Target, a TraR/DksA family transcriptional regulator from Gammaproteobacteria: MVDRLDKLLTLKEELSARIAKINTELHNRRTSGKFSEQVVDRQNDDVLLNLKSEAEQELEQINHALTKIENSVYGICEKCHGKISSERLDAIPFAANCRNCFE

Starting design, a 92-residue minibinder: DEEEIIEEFQKFINALKKGKSKPSSYKDALQIMEELLIRLMKKGGEDGEESKGIDKLLEIARKIYNALRDELLELIIKQDEDQKKREEAELQ

This is the structural model for those sequences.
Amino acid sequence: MVDRLDKLLTLKEELSARIAKINTELHNRRTSGKFSEQVVDRQNDDVLLNLKSEAEQELEQINHALTKIENSVYGICEKCHGKISSERLDAIPFAANCRNCFE
Amino acid sequence: DEEEIIEEFQKFINALKKGKSKPSSYKDALQIMEELLIRLMKKGGEDGEESKGIDKLLEIARKIYNALRDELLELIIKQDEDQKKREEAELQ
């Protein structure tokens, strides 16, 4: 349990830092190179927005998993209420569903 | 089956390292890896020896995916920094 909590907190810190980096870069792109690079850089803007969206979605899942720890239901599949395997939680610490119930 | 998936991951990683790519090449690699991650998350409906191997592959694949996302972010940041330095030099 403490091992899982520590892992989730580390992931949360990493994702928060990534989001902050992305936000800084998006701001910098918006305020500089406005006349010279705006159209050419649209592909990289889309990449940054996708990276941010993915990080935000994972962060939301991590926060949800932290709440499950507080409520003593970590590792319980939200669909079937069965146990999520430890191997799956090793791979995806914030997994909300077991293998059988995933999508 | 697991060995084929590992081999595909290794091929893509080696090609990416050798090619030294633009963000668009990382974007392509990320899409392929995302599709493989989804396949690994759904593969094998029952717990057992086969599902343990799949979950180990999933762990490895997620680490590779995260590393690629970090590299892509750093590549874009580096490109923006270099562009800014070029623009500053031109104003000199």

The site combines a helical target surface, where V47, L48 and L51 lie among charged residues such as R18 and E54, with a patch including A91, I92 and R99. Binder helix 3 spans both, while helix 2 and the following loop reach the patch. All structures and binding effects described here are computed, not measured.

## Candidate 1

M41Q, K43E, E59R and D80L together leave predicted binding about unchanged, and none is kept. Binder positions 41 and 43 still hydrogen-bond to target R99 through backbone atoms, and position 59 still packs against target A91. L80 gives up a salt bridge to target R29 but also removes a negative charge beside target E25, effects that may offset each other.

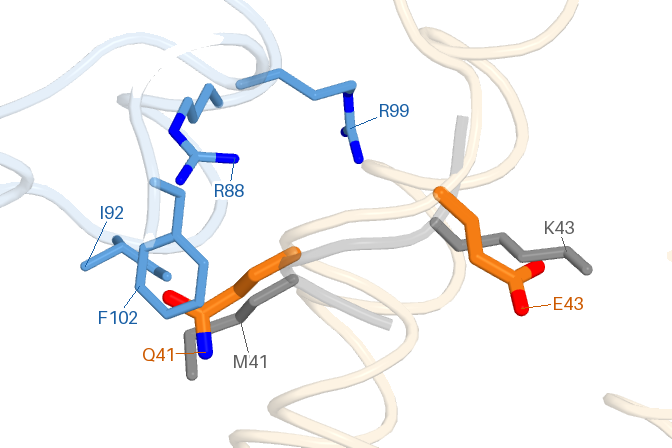
M41Q and K43E near target R88, I92, R99 and F102, with old side chains gray, new ones orange and target residues blue. Each close-up shows one of several predicted models, with close polar atoms joined by dashes; only those that persist from model to model count as bonds in the text.

## Candidate 2

With K42S, G45E, L57S and R69Q, the design is expected to be a stronger binder. In helix 3, R69 formed salt bridges to target E54 and E58 but lay near the positive target R18. Neutral Q69 hydrogen-bonds to both R18 and E54, and binder R62 now pairs with target E58. Relieving repulsion may explain the gain, since the other mutated residues make little contact, but no mutation is tested alone. All four are carried forward into the new best design so far.

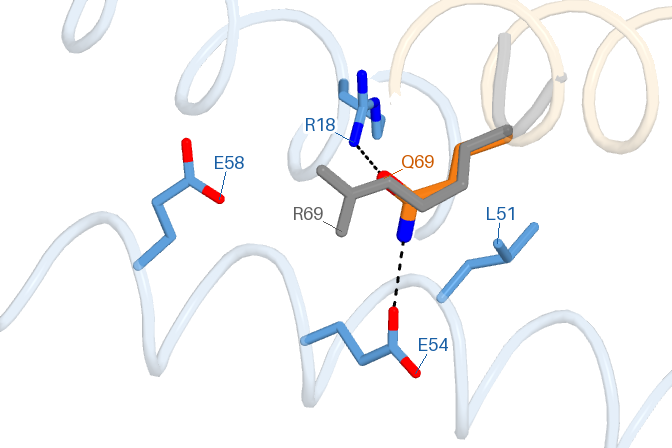
R69Q with target R18, L51, E54 and E58.

## Candidate 3

The combination D47L, S51D, R62L and I76T is computed to be unfavorable. L62 packs against target I92 but cannot replace arginine's salt bridge to target E58 or its hydrogen bond to the target A91 backbone. The smaller, more polar T76 loses target V47. Either loss could contribute, and the set is dropped.

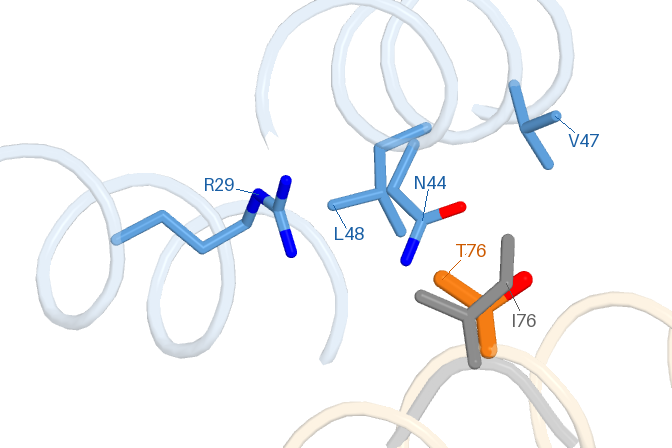
I76T with target R29, N44, V47 and L48.

## Candidate 4

P23R, G44Y and R62Y give what is expected to be a much weaker binder. Y62 still reaches target E58 and F94, but without the charge pairing or the bond to the target A91 backbone. New hydrogen bonds from binder R23 to target Q43 and N44 apparently do not compensate.

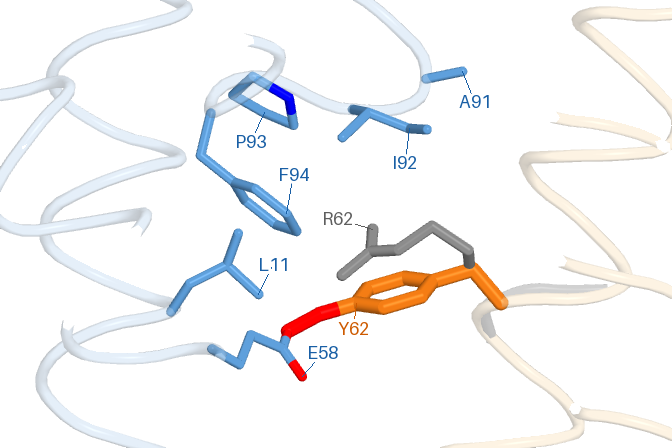
R62Y with target E58, A91, I92, P93 and F94.

## Candidate 5

Introducing E46Q, E59R, Q69N and I76S is computed to be unfavorable. In the binder loop, Q46 loses glutamate's hydrogen bonds to target S85 and R99. N69, one methylene shorter than glutamine, no longer bonds to target R18 or E54. S76 exchanges packing on target N44, V47 and L48 for hydrogen bonds to target R29, probably leaving nonpolar surface less well covered.

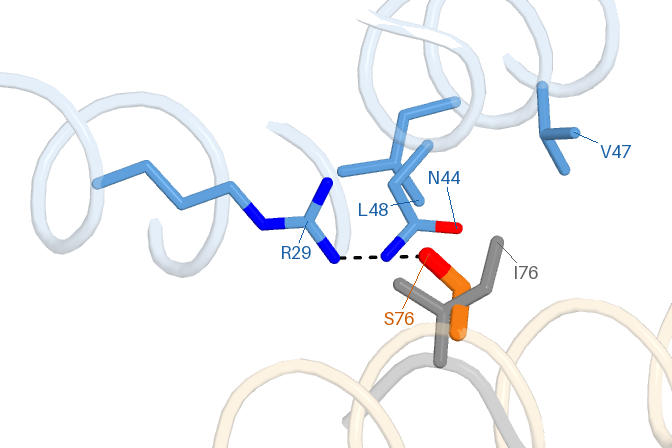
I76S with target R29, N44, V47 and L48.

## Candidate 6

A much weaker binder is expected from I54T, L58A and E59D. In helix 3, L58 rested on target A91 and I92, which alanine is too short to reach. Binder R62 also loses its contacts with target E58 and F94, suggesting that the leucine helps seat this stretch of helix.

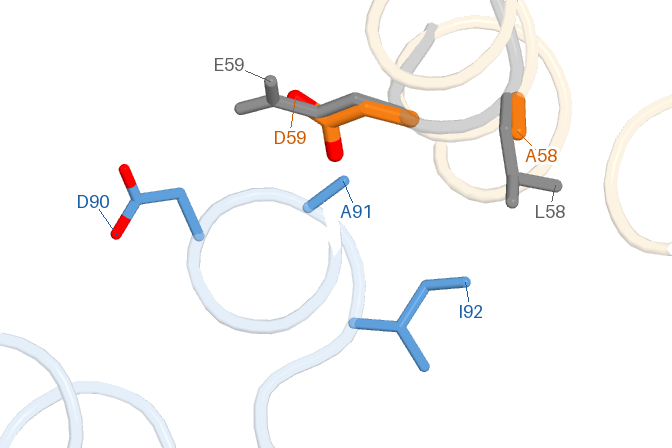
E59D and L58A with target D90, A91 and I92.

## Candidate 7

L40N, K52D, Y65N and E87F are together computed to be unfavorable. N40 loses a backbone hydrogen bond to target R99, D52 cannot form lysine's salt bridge to target E87, and N65 barely reaches target E54, the hydrogen-bond partner of Y65. Binder F87 gains packing on target K34, but the whole binder shifts, making individual effects hard to separate.

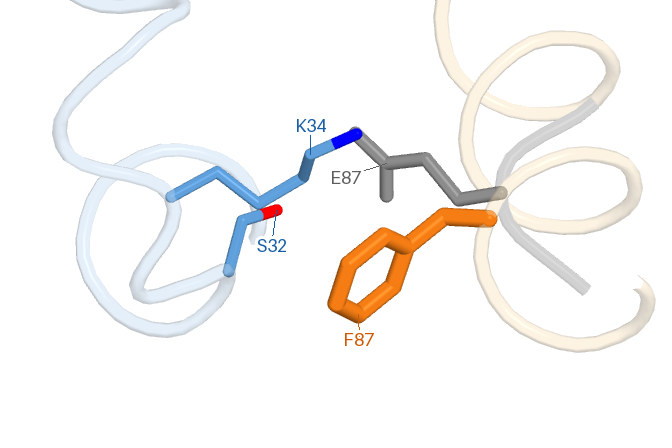
E87F with target S32 and K34.

## Candidate 8

The design carrying K43Y, K52E, I76L and Q79T is expected to be a weaker binder. L76 preserves isoleucine's packing, so the cost probably lies elsewhere. Binder E52 loses the salt bridge to the now like-charged target E87, while Y43 and T79 lose hydrogen bonds to target R99 and N44, respectively.

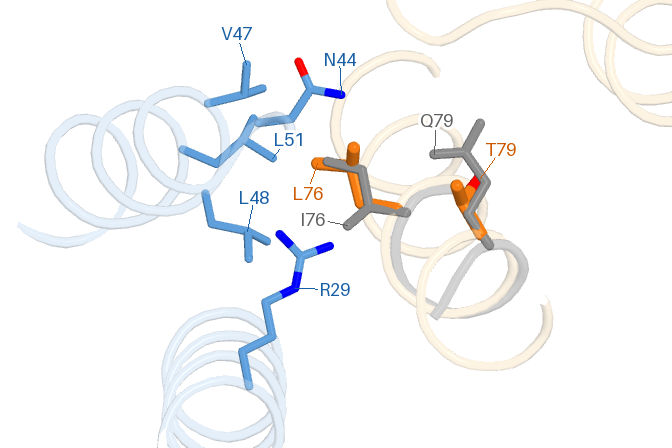
I76L and Q79T with target R29, N44, V47, L48 and L51.

## Candidate 9

Together, L40I, E45L and E46K are computed to be unfavorable. Binder E46 bonded to target S85 and the R99 backbone, whereas K46 makes no lasting contact, plausibly because a positive charge is poorly placed there. I40 also loses its backbone bond to target R99.

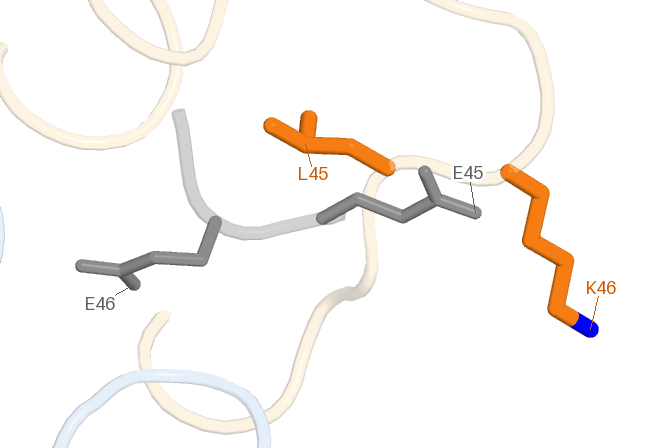
E46K and E45L, with the old binder overlaid on the new pose and no target residue near enough to draw.

## Candidate 10

L40Q, D47N and L58Q yield a design expected to be a far weaker binder. Q58 keeps target I92 but loses A91, placing a polar amide against nonpolar surface. At the end of helix 2, Q40 leaves target R99 and the neighboring binder M41 leaves target I92, so the patch seems to loosen more broadly.

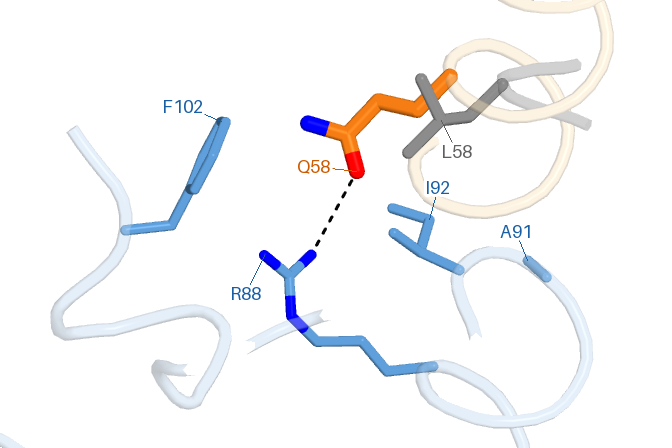
L58Q with target R88, A91, I92 and F102.

## Candidate 11

The set S51Y, Y65Q and L72D is computed to be strongly unfavorable. The complex cannot be modelled reliably, so the new contacts are unknown. Binder L72 lay against target V47 and L51, where burying a carboxylate would likely be costly, and the bond from binder Y65 to target E54 may also be lost.

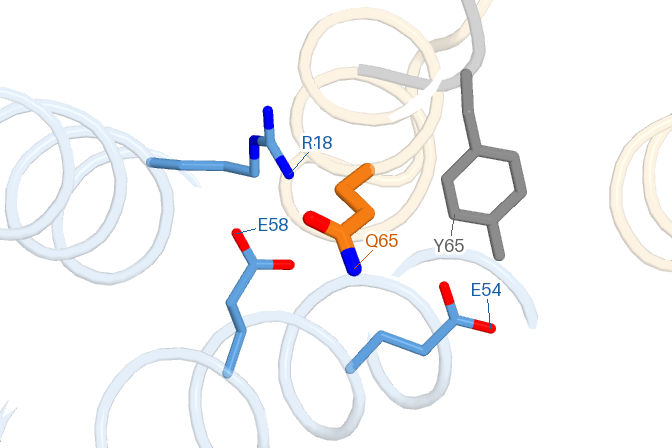
Y65Q, overlaid on the earlier design's pose, with target R18, E54 and E58.

## Candidate 12

After M41S, D55Q, E59F and D80Y, the design is expected to be a weaker binder. The small S41 retains target F102 but loses I92 and its backbone bonds to target R88 and R99. Q55 and Y80 give up salt bridges to target R99 and R29, respectively, although Y80 gains a bond to the target N28 backbone. The contacts do not single out one cause.

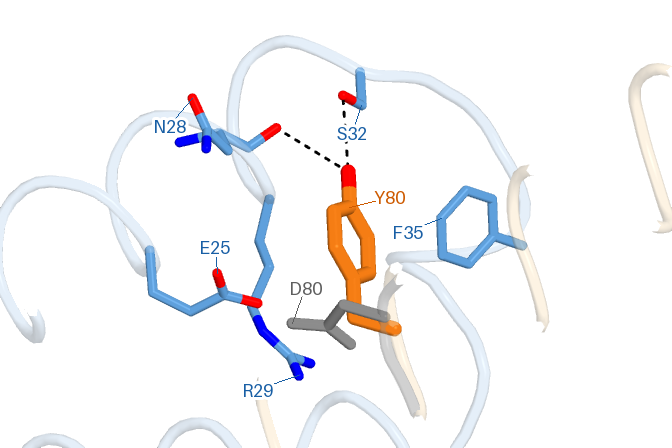
D80Y with target E25, N28, R29, S32 and F35.

## Candidate 13

E45D, R62D, Y65P and E74K are computed to be highly unfavorable as a group. No trustworthy binding arrangement emerges. Proline may disrupt helix 3, and the charge reversals at binder positions 62 and 74 would turn salt bridges with target E58 and K21 into repulsions.

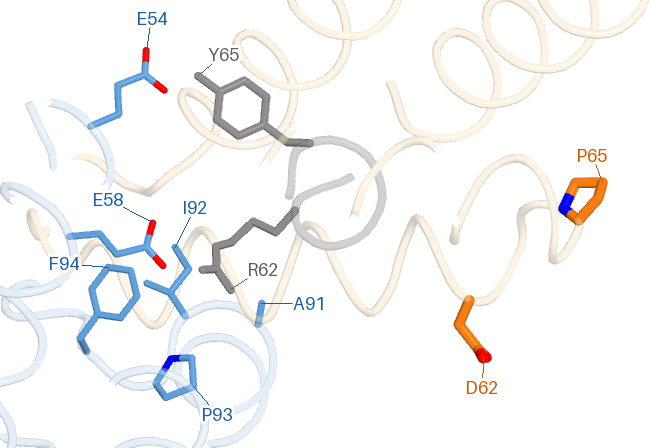
R62D and Y65P, overlaid on the earlier design's pose, with target E54, E58, A91, I92, P93 and F94.

## Candidate 14

Combining K27V, G44K and D70N is computed to be favorable. Loop residue G44 hardly met the target, whereas K44 hydrogen-bonds to the backbone of target R99 and N100 and packs on N100. V27 keeps the contact with target V47, with a side chain better matched to its nonpolar character. N70 replaces a salt bridge to target R18 with a hydrogen bond, and binder N66 adds another. The gain cannot be assigned to one mutation, and all three enter the best design so far.

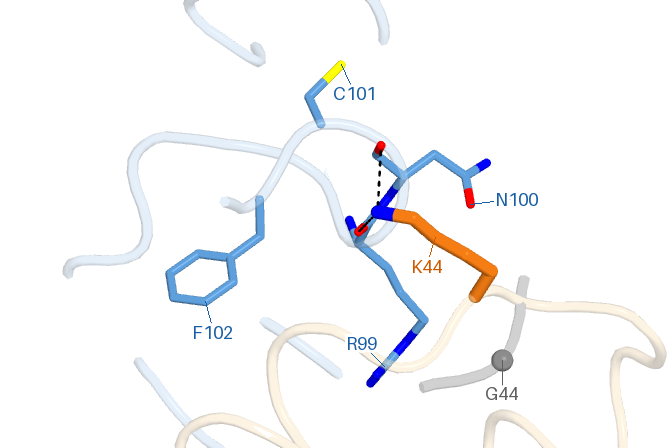
G44K with target R99, N100, C101 and F102.

## Candidate 15

R62L, N70W, I77H and D80K produce what is expected to be a weaker binder. W70 gains contacts with target E14 and A17, H77 bonds to target E25, and K80 pairs with target D45. These apparently fail to offset the losses: L62 lacks arginine's contacts with target E58 and F94, and binder Q69 and E74 lose their bonds to target E54 and K21.

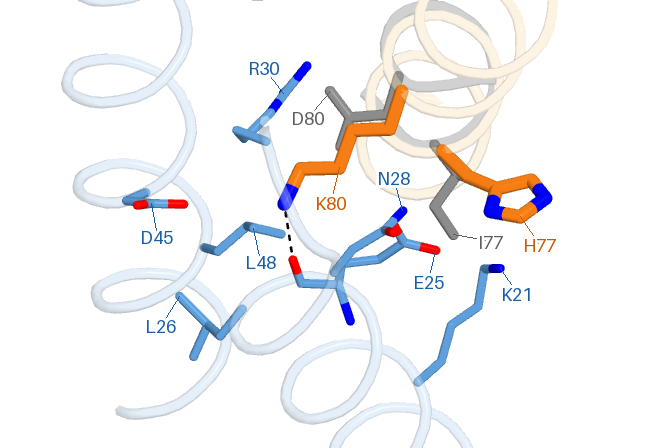
D80K and I77H with target K21, E25, L26, N28, R30, D45 and L48.

## Candidate 16

With S51A, D55A and E59A, the design is expected to be neither a stronger nor a weaker binder, and the mutations are not kept. A55 loses the salt bridge to target R99, while A59 still touches target A91. Binder L40 also loses its backbone bond to target R99. Neither bond appears essential here.

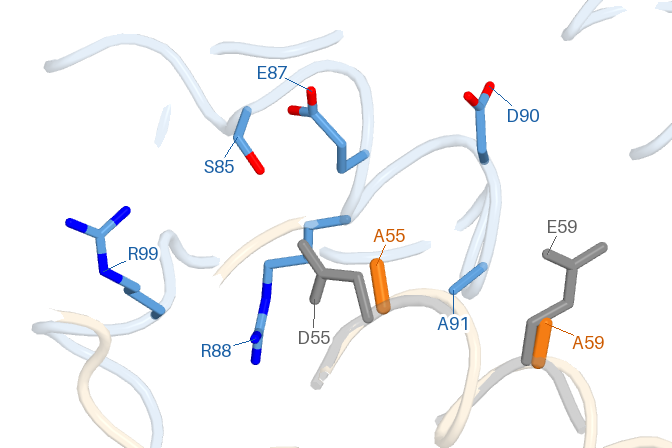
D55A and E59A with target S85, E87, R88, D90, A91 and R99.

## What the predictions favor

The best design overall is candidate 14, which carries K27V, K42S, G44K, G45E, L57S, R69Q and D70N. Its interface is modelled with confidence, and it is expected to be a stronger binder than the starting design.

Final design: DEEEIIEEFQKFINALKKGKSKPSSYVDALQIMEELLIRLMSKKEEDGEESKGIDKSLEIARKIYNALQNELLELIIKQDEDQKKREEAELQ

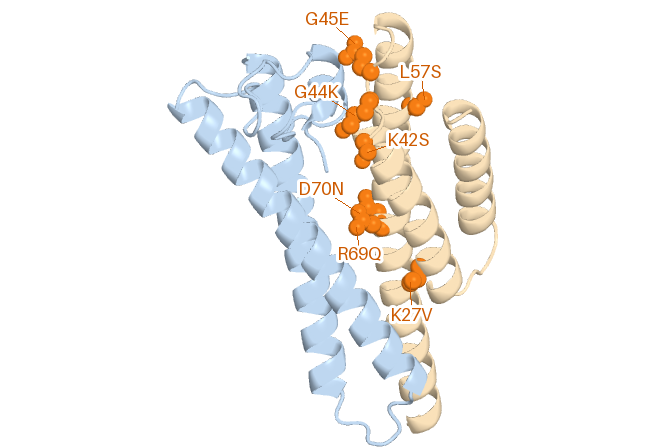
The final complex, with the target pale blue, the binder pale orange and side chains differing from the start as orange spheres.

Because mutations come in groups, these preferences are inferences. The predictions favor hydrophobic side chains along helix 3: binder L58 against target A91 and I92, and binder L72 and I76 against target V47, L48 and L51. Between them, they favor long polar residues, with binder R62 joining target E58 to the A91 backbone, Y65 reaching target E54, and neutral Q69 bridging target R18 and E54. Near target R99 and N100, they favor a lysine at binder position 44 that can bond to the backbone, along with retention of binder L40 and E46.

Binder positions 55, 59 and 80 appear more tolerant. The predictions argue against small or polar residues at the hydrophobic positions, replacing binder R62, introducing proline into helix 3, and reversing charges that pair with the target.